# Design review: a nanobody against a Bacillales DUF1292 domain-containing protein

Target sequence: MNETYRETSGLTEAFGPDLILEDERGHEEHYRVVTEMEIDQQHYAVLRLHGDPDEEAFLFRVVPDGDGFIVEDVEDDDEWERAAEVYRQIVCRH

Starting nanobody (VHH): QVQLVESGGGLVQAGGSLRLSCAVSGRTVSSLSMGWFRQAPGKEREFVAGITAGGRIKYVADSAKGRFTISRDNAKNSVYLQMDSLKPEDTALYYCAARSGPGYWLGTSPESYDYWGQGTQVTVSS

The site on this DUF1292 protein combined hydrophobic and acidic surfaces. Target L11 and F15 lay in helical structure, while L19, I20, L21, F60, F69, I70 and V71 lay in strands. The target's acidic residues included E22, E28, D65, D67 and D73.

The starting binder used two loops. In CDR2, R56 and K58 formed backbone hydrogen bonds with target E22 and I20, while I57 rested against target F60 and V71. In CDR3, Y104 and L106 paired with the backbone of target V71 and F69. Binder Y59, L106 and T108 gathered around target F15, and binder R99 formed a salt bridge with target D65.

All structures and changes in binding came from computation, not measurement. Each round modified the template, meaning the best design so far. Numbering is sequential along each chain rather than by an antibody scheme, and residues belong to the binder unless labelled as the target's.

## 1. R56N/I57L/Y104M/S112K

R56N/I57L/Y104M/S112K ranked worse than the starting design, which remained the template. R56 and Y104 had each supplied backbone hydrogen bonding, and I57 and Y104 had both covered target V71. The variant could not be placed reliably on the target. Disturbing both loops may have weakened their fit, but no single substitution could be blamed.

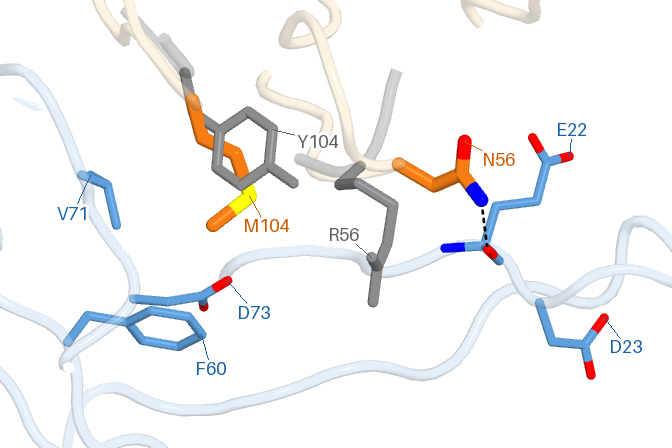
R56N and Y104M near target E22, F60, V71 and D73, with old side chains gray, new ones orange and target residues blue. Each close-up shows one of several predicted models, with close polar atoms joined by dashes; some don't hold up in repeat predictions, and the text doesn't count them.

## 2. P102W/T108F

P102W/T108F was disfavored by the calculation and dropped. In CDR3, P102 had only grazed target I70, whereas T108 had sat against target F15. No dependable binding arrangement emerged. Two large aromatic rings may have crowded the loop, or removing proline may have changed its shape.

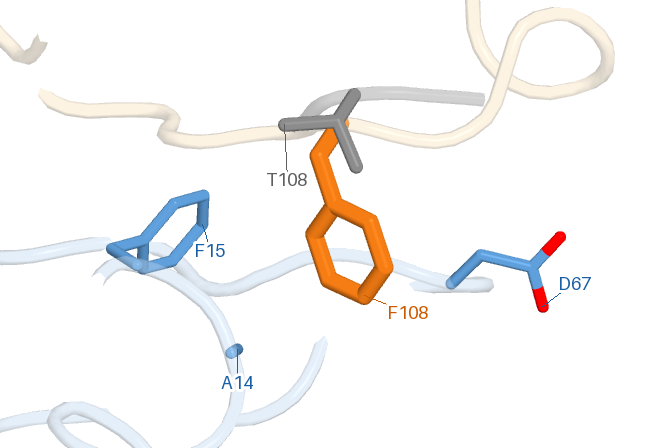
T108F beside target A14, F15 and D67.

## 3. I57H/P102S/Y104N/L106V

I57H/P102S/Y104N/L106V produced a large predicted loss. I57, Y104 and L106 had all contacted target V71, with L106 also reaching target F15. The new contacts were uncertain, but making two of these side chains more polar and shortening the third plausibly left the hydrophobic patch poorly covered.

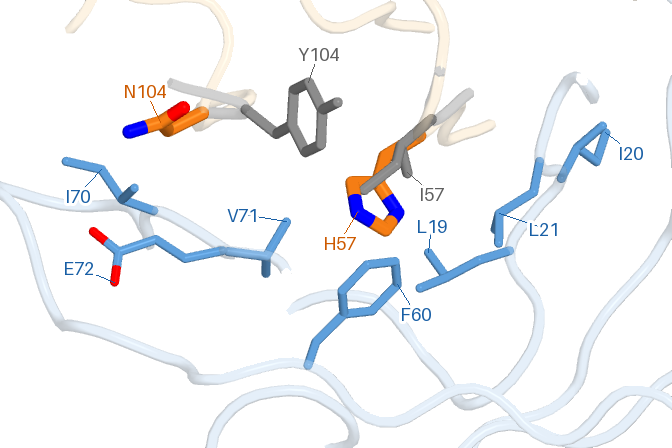
I57H and Y104N, laid onto the template's pose, near target L19, L21, F60 and V71.

## 4. K58I/L106Y

K58I/L106Y was far inferior by the score. K58 had lain along target I20 and formed a salt bridge with target E28, a charge pairing that isoleucine cannot make. Tyrosine introduced a rigid, hydroxyl-bearing ring where L106 had met target F15 and V71. Either substitution could have hurt, and the modelled complex was too uncertain to distinguish them.

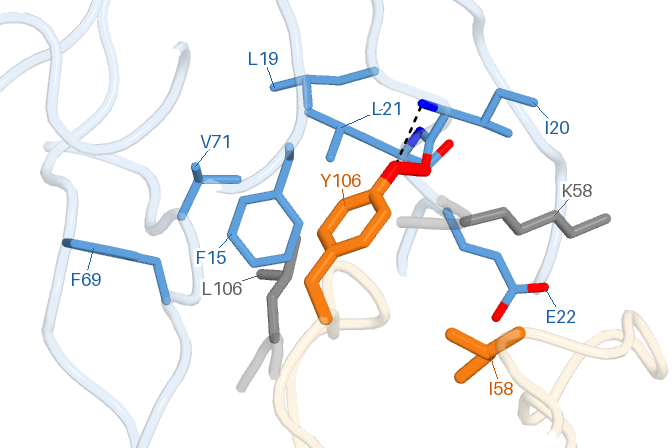
L106Y and K58I with target F15, I20, E22, F69 and V71.

## 5. Y59W/T108F

Y59W/T108F ranked worse, leaving the starting design as the template. Both original residues had leaned on target F15, one from CDR2 and one from CDR3. Enlarging them together may have overfilled the space around that ring, although there was no trustworthy pose to confirm this.

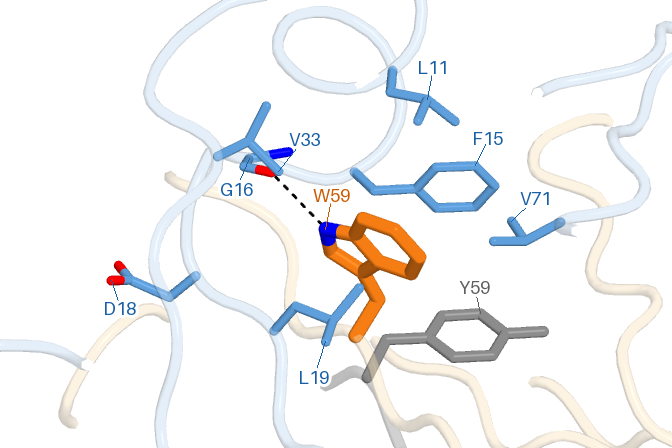
Y59W among target L11, F15, D18 and L19.

## 6. Y104V/L106M

Y104V/L106M was favored by the calculation and became the template. V104 kept the backbone hydrogen bond to target V71 but gave up tyrosine's packing there. Like leucine, M106 contacted target F15 and V71 and bonded to the backbone of target F69. Nearby, W105 lost contact with target I70.

These contacts did not explain the predicted gain. Valine's preference for extended backbones and methionine's flexibility were both possible contributors.

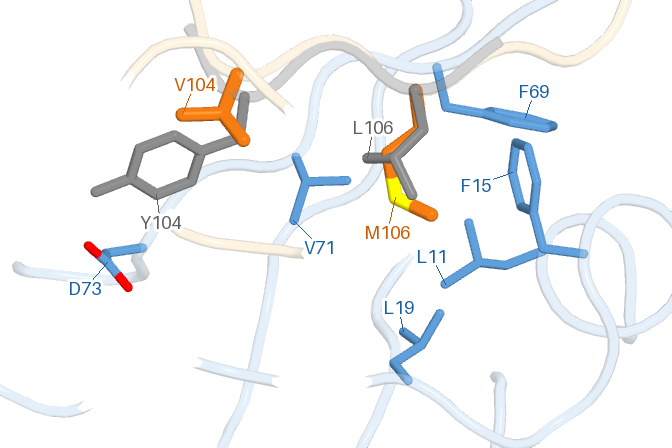
L106M and Y104V with target L11, F15, F69 and V71.

## 7. M106R/T108S

M106R/T108S ranked far worse than the new template. Both original side chains had touched target F15, and M106 had also covered target V71. The variant's placement was unresolved. A charged arginine in this nonpolar patch was a likely cost, though losing the methyl group of T108 may also have mattered.

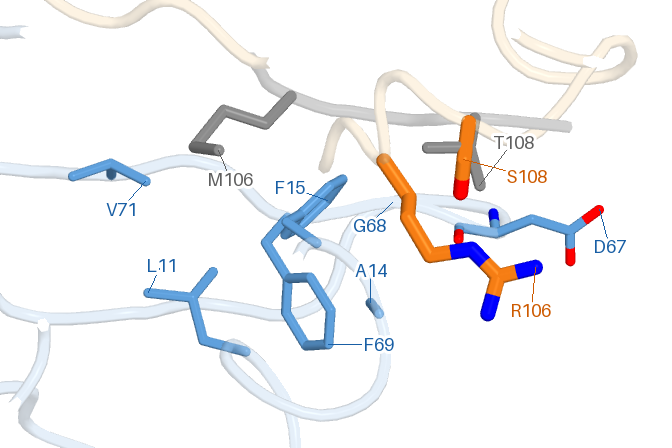
M106R and T108S, superimposed on the template's pose, near target L11, F15, D67 and V71.

## 8. R56Y/I57T

The calculation strongly disfavored R56Y/I57T. In the current template, R56 lay against target F60 and formed a salt bridge with target D73, while I57 contacted target L19, F60 and V71. Tyrosine removed the charge, and threonine offered a smaller, more polar surface. Both were plausible costs, but no reliable complex was obtained.

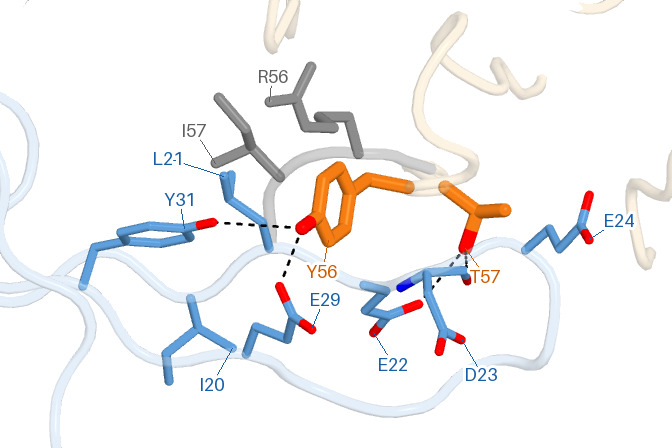
R56Y and I57T alongside target I20, L21, E22, D23 and E24.

## 9. R56S/S112W

R56S/S112W brought a large predicted loss and was discarded. Serine lacked the length and charge with which R56 had engaged target F60 and D73. Tryptophan added bulk where S112 had only skimmed target D67. With the binding geometry unsettled, losing the arginine contacts without compensation was a reasonable but unproven explanation.

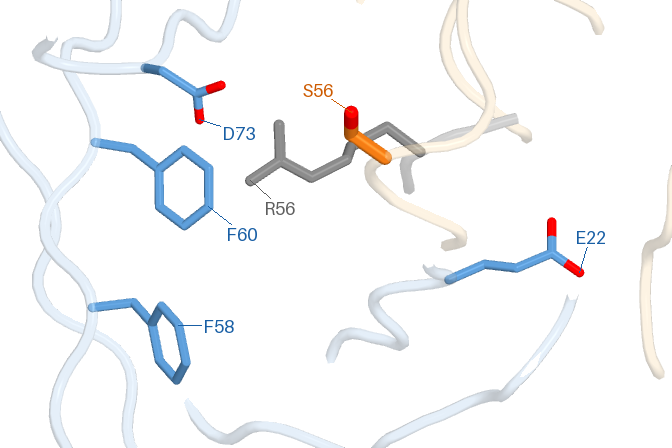
R56S near target E22, F58, F60 and D73.

## 10. G55Y/R56W/G103E/W105Y

G55Y/R56W/G103E/W105Y was superior by the score, and all four substitutions were carried forward. G55 had made little contact, but Y55 packed against target F60 and hydrogen-bonded to target D73, taking over the former partners of R56. W56 retained the backbone bond to target E22 and spread over target E22, D23 and E24. I57 shifted from target F60 and V71 to target L21, and K58 added a salt bridge to target E22.

In CDR3, E103 met target I70 but came near the like charge of target D65. Y105 stayed against target D65 and G68 without tryptophan's hydrogen bond. The reorganized CDR2 therefore seemed the likelier source of the predicted gain, although no substitution was tested alone.

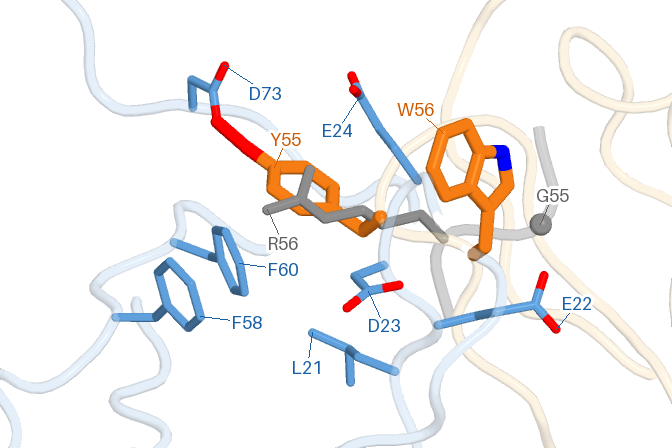
R56W and G55Y with target L21, E22, D23, E24, F60 and D73.

## 11. V104E/S109N

V104E/S109N was inferior to that template by the score. E104 preserved the backbone bond to target V71 but lost the packing that V104 made there in this template. N109, like serine, hardly engaged target D67. Elsewhere, a salt bridge between framework R72 and target E22 disappeared. These losses, along with extra negative charge against an acidic target, may have accounted for the result.

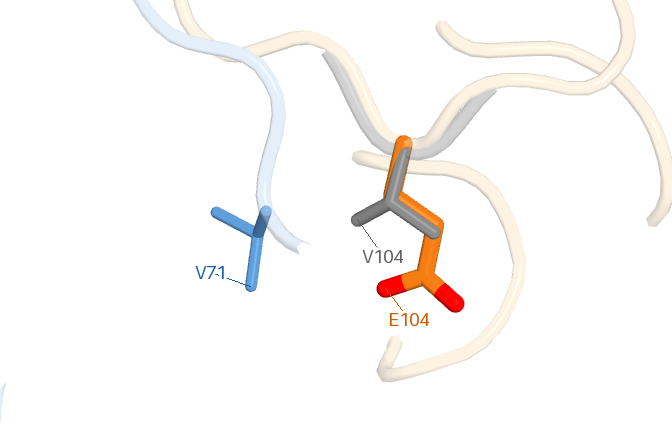
V104E next to target V71.

## 12. Y55F/Y59H/V104I/T108E

Y55F/Y59H/V104I/T108E ranked worse and was not retained. F55 contacted target F58, F60, V71 and D73 but had no hydroxyl to bond with the last of these. H59 and I104 kept their predecessors' contacts, while E108 placed an acid at the fringe of target D67. Broader packing was not enough, perhaps because the missing hydrogen bond or the added charge outweighed it.

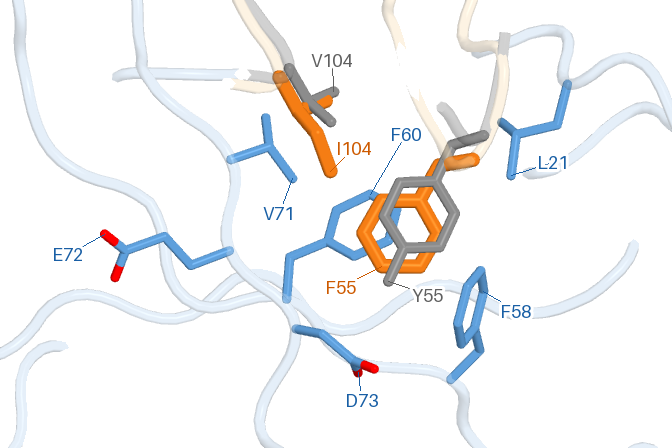
Y55F and V104I with target F58, F60, V71 and D73.

## 13. Y59M/M106H

Y59M/M106H was strongly disfavored by the calculation. M106 had nestled among target L11, F15 and V71, and Y59 had also rested on target F15. The variant had no well-defined placement. Polar histidine probably suited this patch poorly, and removing the ring at position 59 may have compounded the problem.

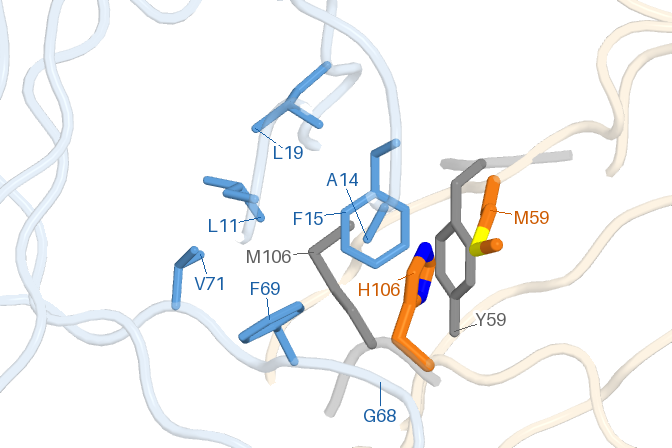
M106H and Y59M among target L11, F15, L19 and V71.

## 14. Y55K/Y59H/G107R/S109G

A large predicted loss followed Y55K/Y59H/G107R/S109G. The substitutions removed the tyrosines facing target F60 and F15 and put a long side chain where G107 had lightly brushed target F15 and G68. New contacts could not be assigned with confidence. Added positive charge apparently did not compensate for disturbed packing or loop shape, even on this acidic target.

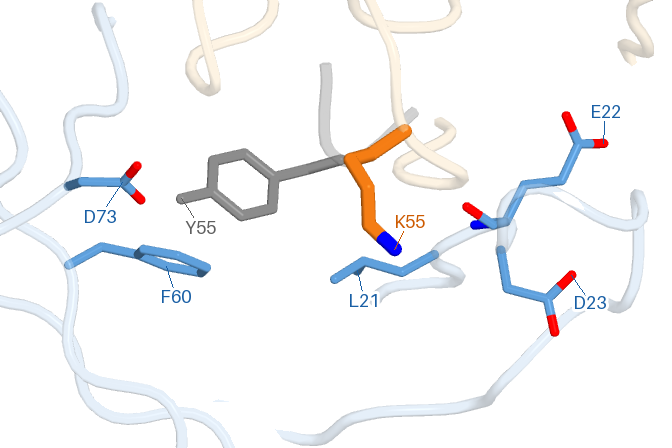
Y55K, laid onto the template's pose, near target L21, E22, F60 and D73.

## 15. S109G/S112G

S109G/S112G ranked better and became the template. Position 109 stayed in marginal contact with target D67, and position 112 had no consistent partner before or after. The only added contact was in the other loop, where Y55 packed against target D73. The glycines may have let CDR3 relax, but the local contacts offered no explanation.

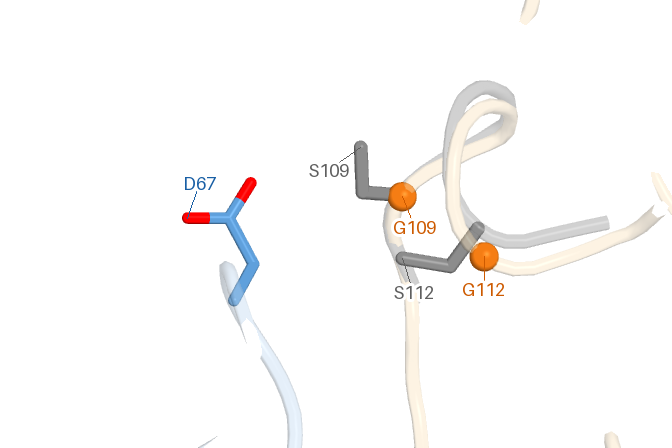
S109G and S112G with target D67.

## 16. Y55G/T108I

Y55G/T108I was far inferior by the score. Returning to glycine erased the packing of Y55 against target L21, F60 and D73, together with its hydrogen bond. W56 and K58 also lost packing against target E22. I108 gained contact with target F15 and I57 with target V71, so removal of the tyrosine seemed the main cost, although it was not isolated.

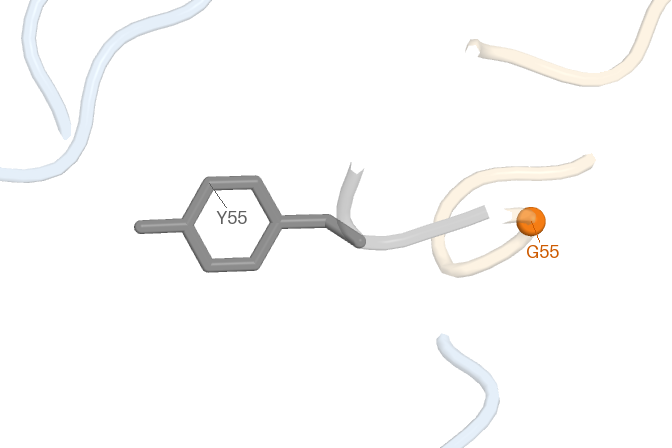
Y55G, with the old binder laid onto the new pose and no target residue near enough to draw.

## 17. K58I/V104F

K58I/V104F ranked far worse, and the template stood. I58 retained its backbone bond and packing with target I20 but lost the salt bridges to target E22 and E28, as well as packing against the former. F104 engaged target V71 much as valine had. The lost charge pairs were the likeliest cause, consistent with round 4, though K58I had a companion substitution both times.

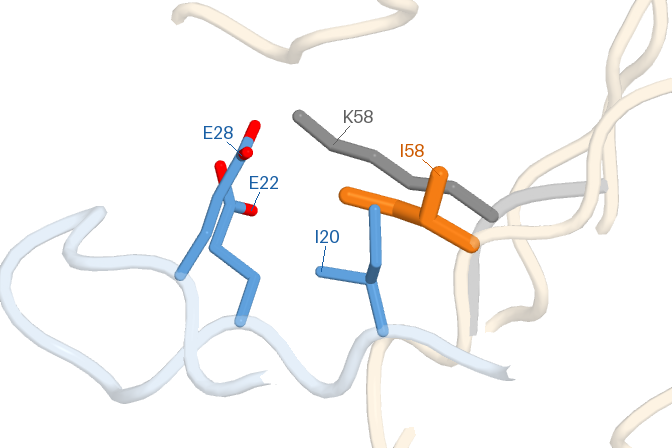
K58I beside target I20, E22 and E28.

## The resulting design and what the target favored

The best design came from round 15: QVQLVESGGGLVQAGGSLRLSCAVSGRTVSSLSMGWFRQAPGKEREFVAGITAGYWIKYVADSAKGRFTISRDNAKNSVYLQMDSLKPEDTALYYCAARSGPEVYMGTGPEGYDYWGQGTQVTVSS

It carried G55Y/R56W/G103E/Y104V/W105Y/L106M/S109G/S112G, ranked far better than the start and had a confidently predicted interface.

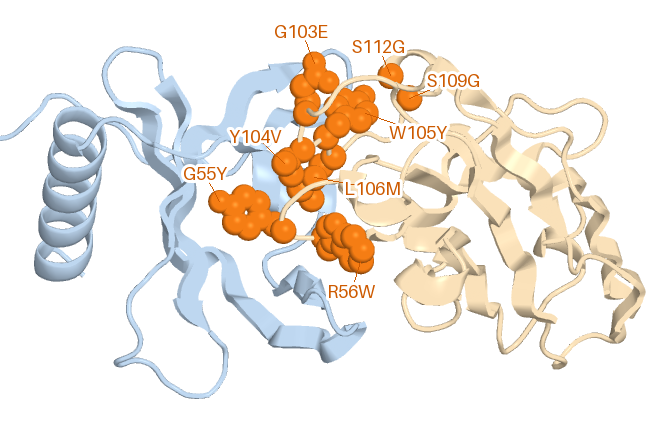
The whole final complex, with the target pale blue, the binder pale orange and side chains that differ from the start as orange spheres.

The predictions favored a binder that paired with two target strands, through backbone bonds from positions 56 and 58 to target E22 and I20, and from positions 104 and 106 to target V71 and F69. In CDR2, the preferred combination had a hydroxyl-bearing ring at 55 for target F60 and D73, tryptophan beside it at 56, hydrophobic isoleucine at 57, and positively charged lysine at 58 for target E22 and E28. Y59 covered target F15, while R72 and R99 supplied further salt bridges.

In CDR3, the calculation favored compact valine at 104 together with flexible, nonpolar methionine at 106, which reached target L11, F15 and V71. Glycines were favored as a pair at peripheral positions 109 and 112.

The predictions argued against removing Y55 or the charge of K58, placing polar residues at 57, and putting short, charged or aromatic side chains at 106. Every variant that replaced Y59 or T108 also ranked worse. Because all substitutions came in groups, these preferences were best supported as combinations.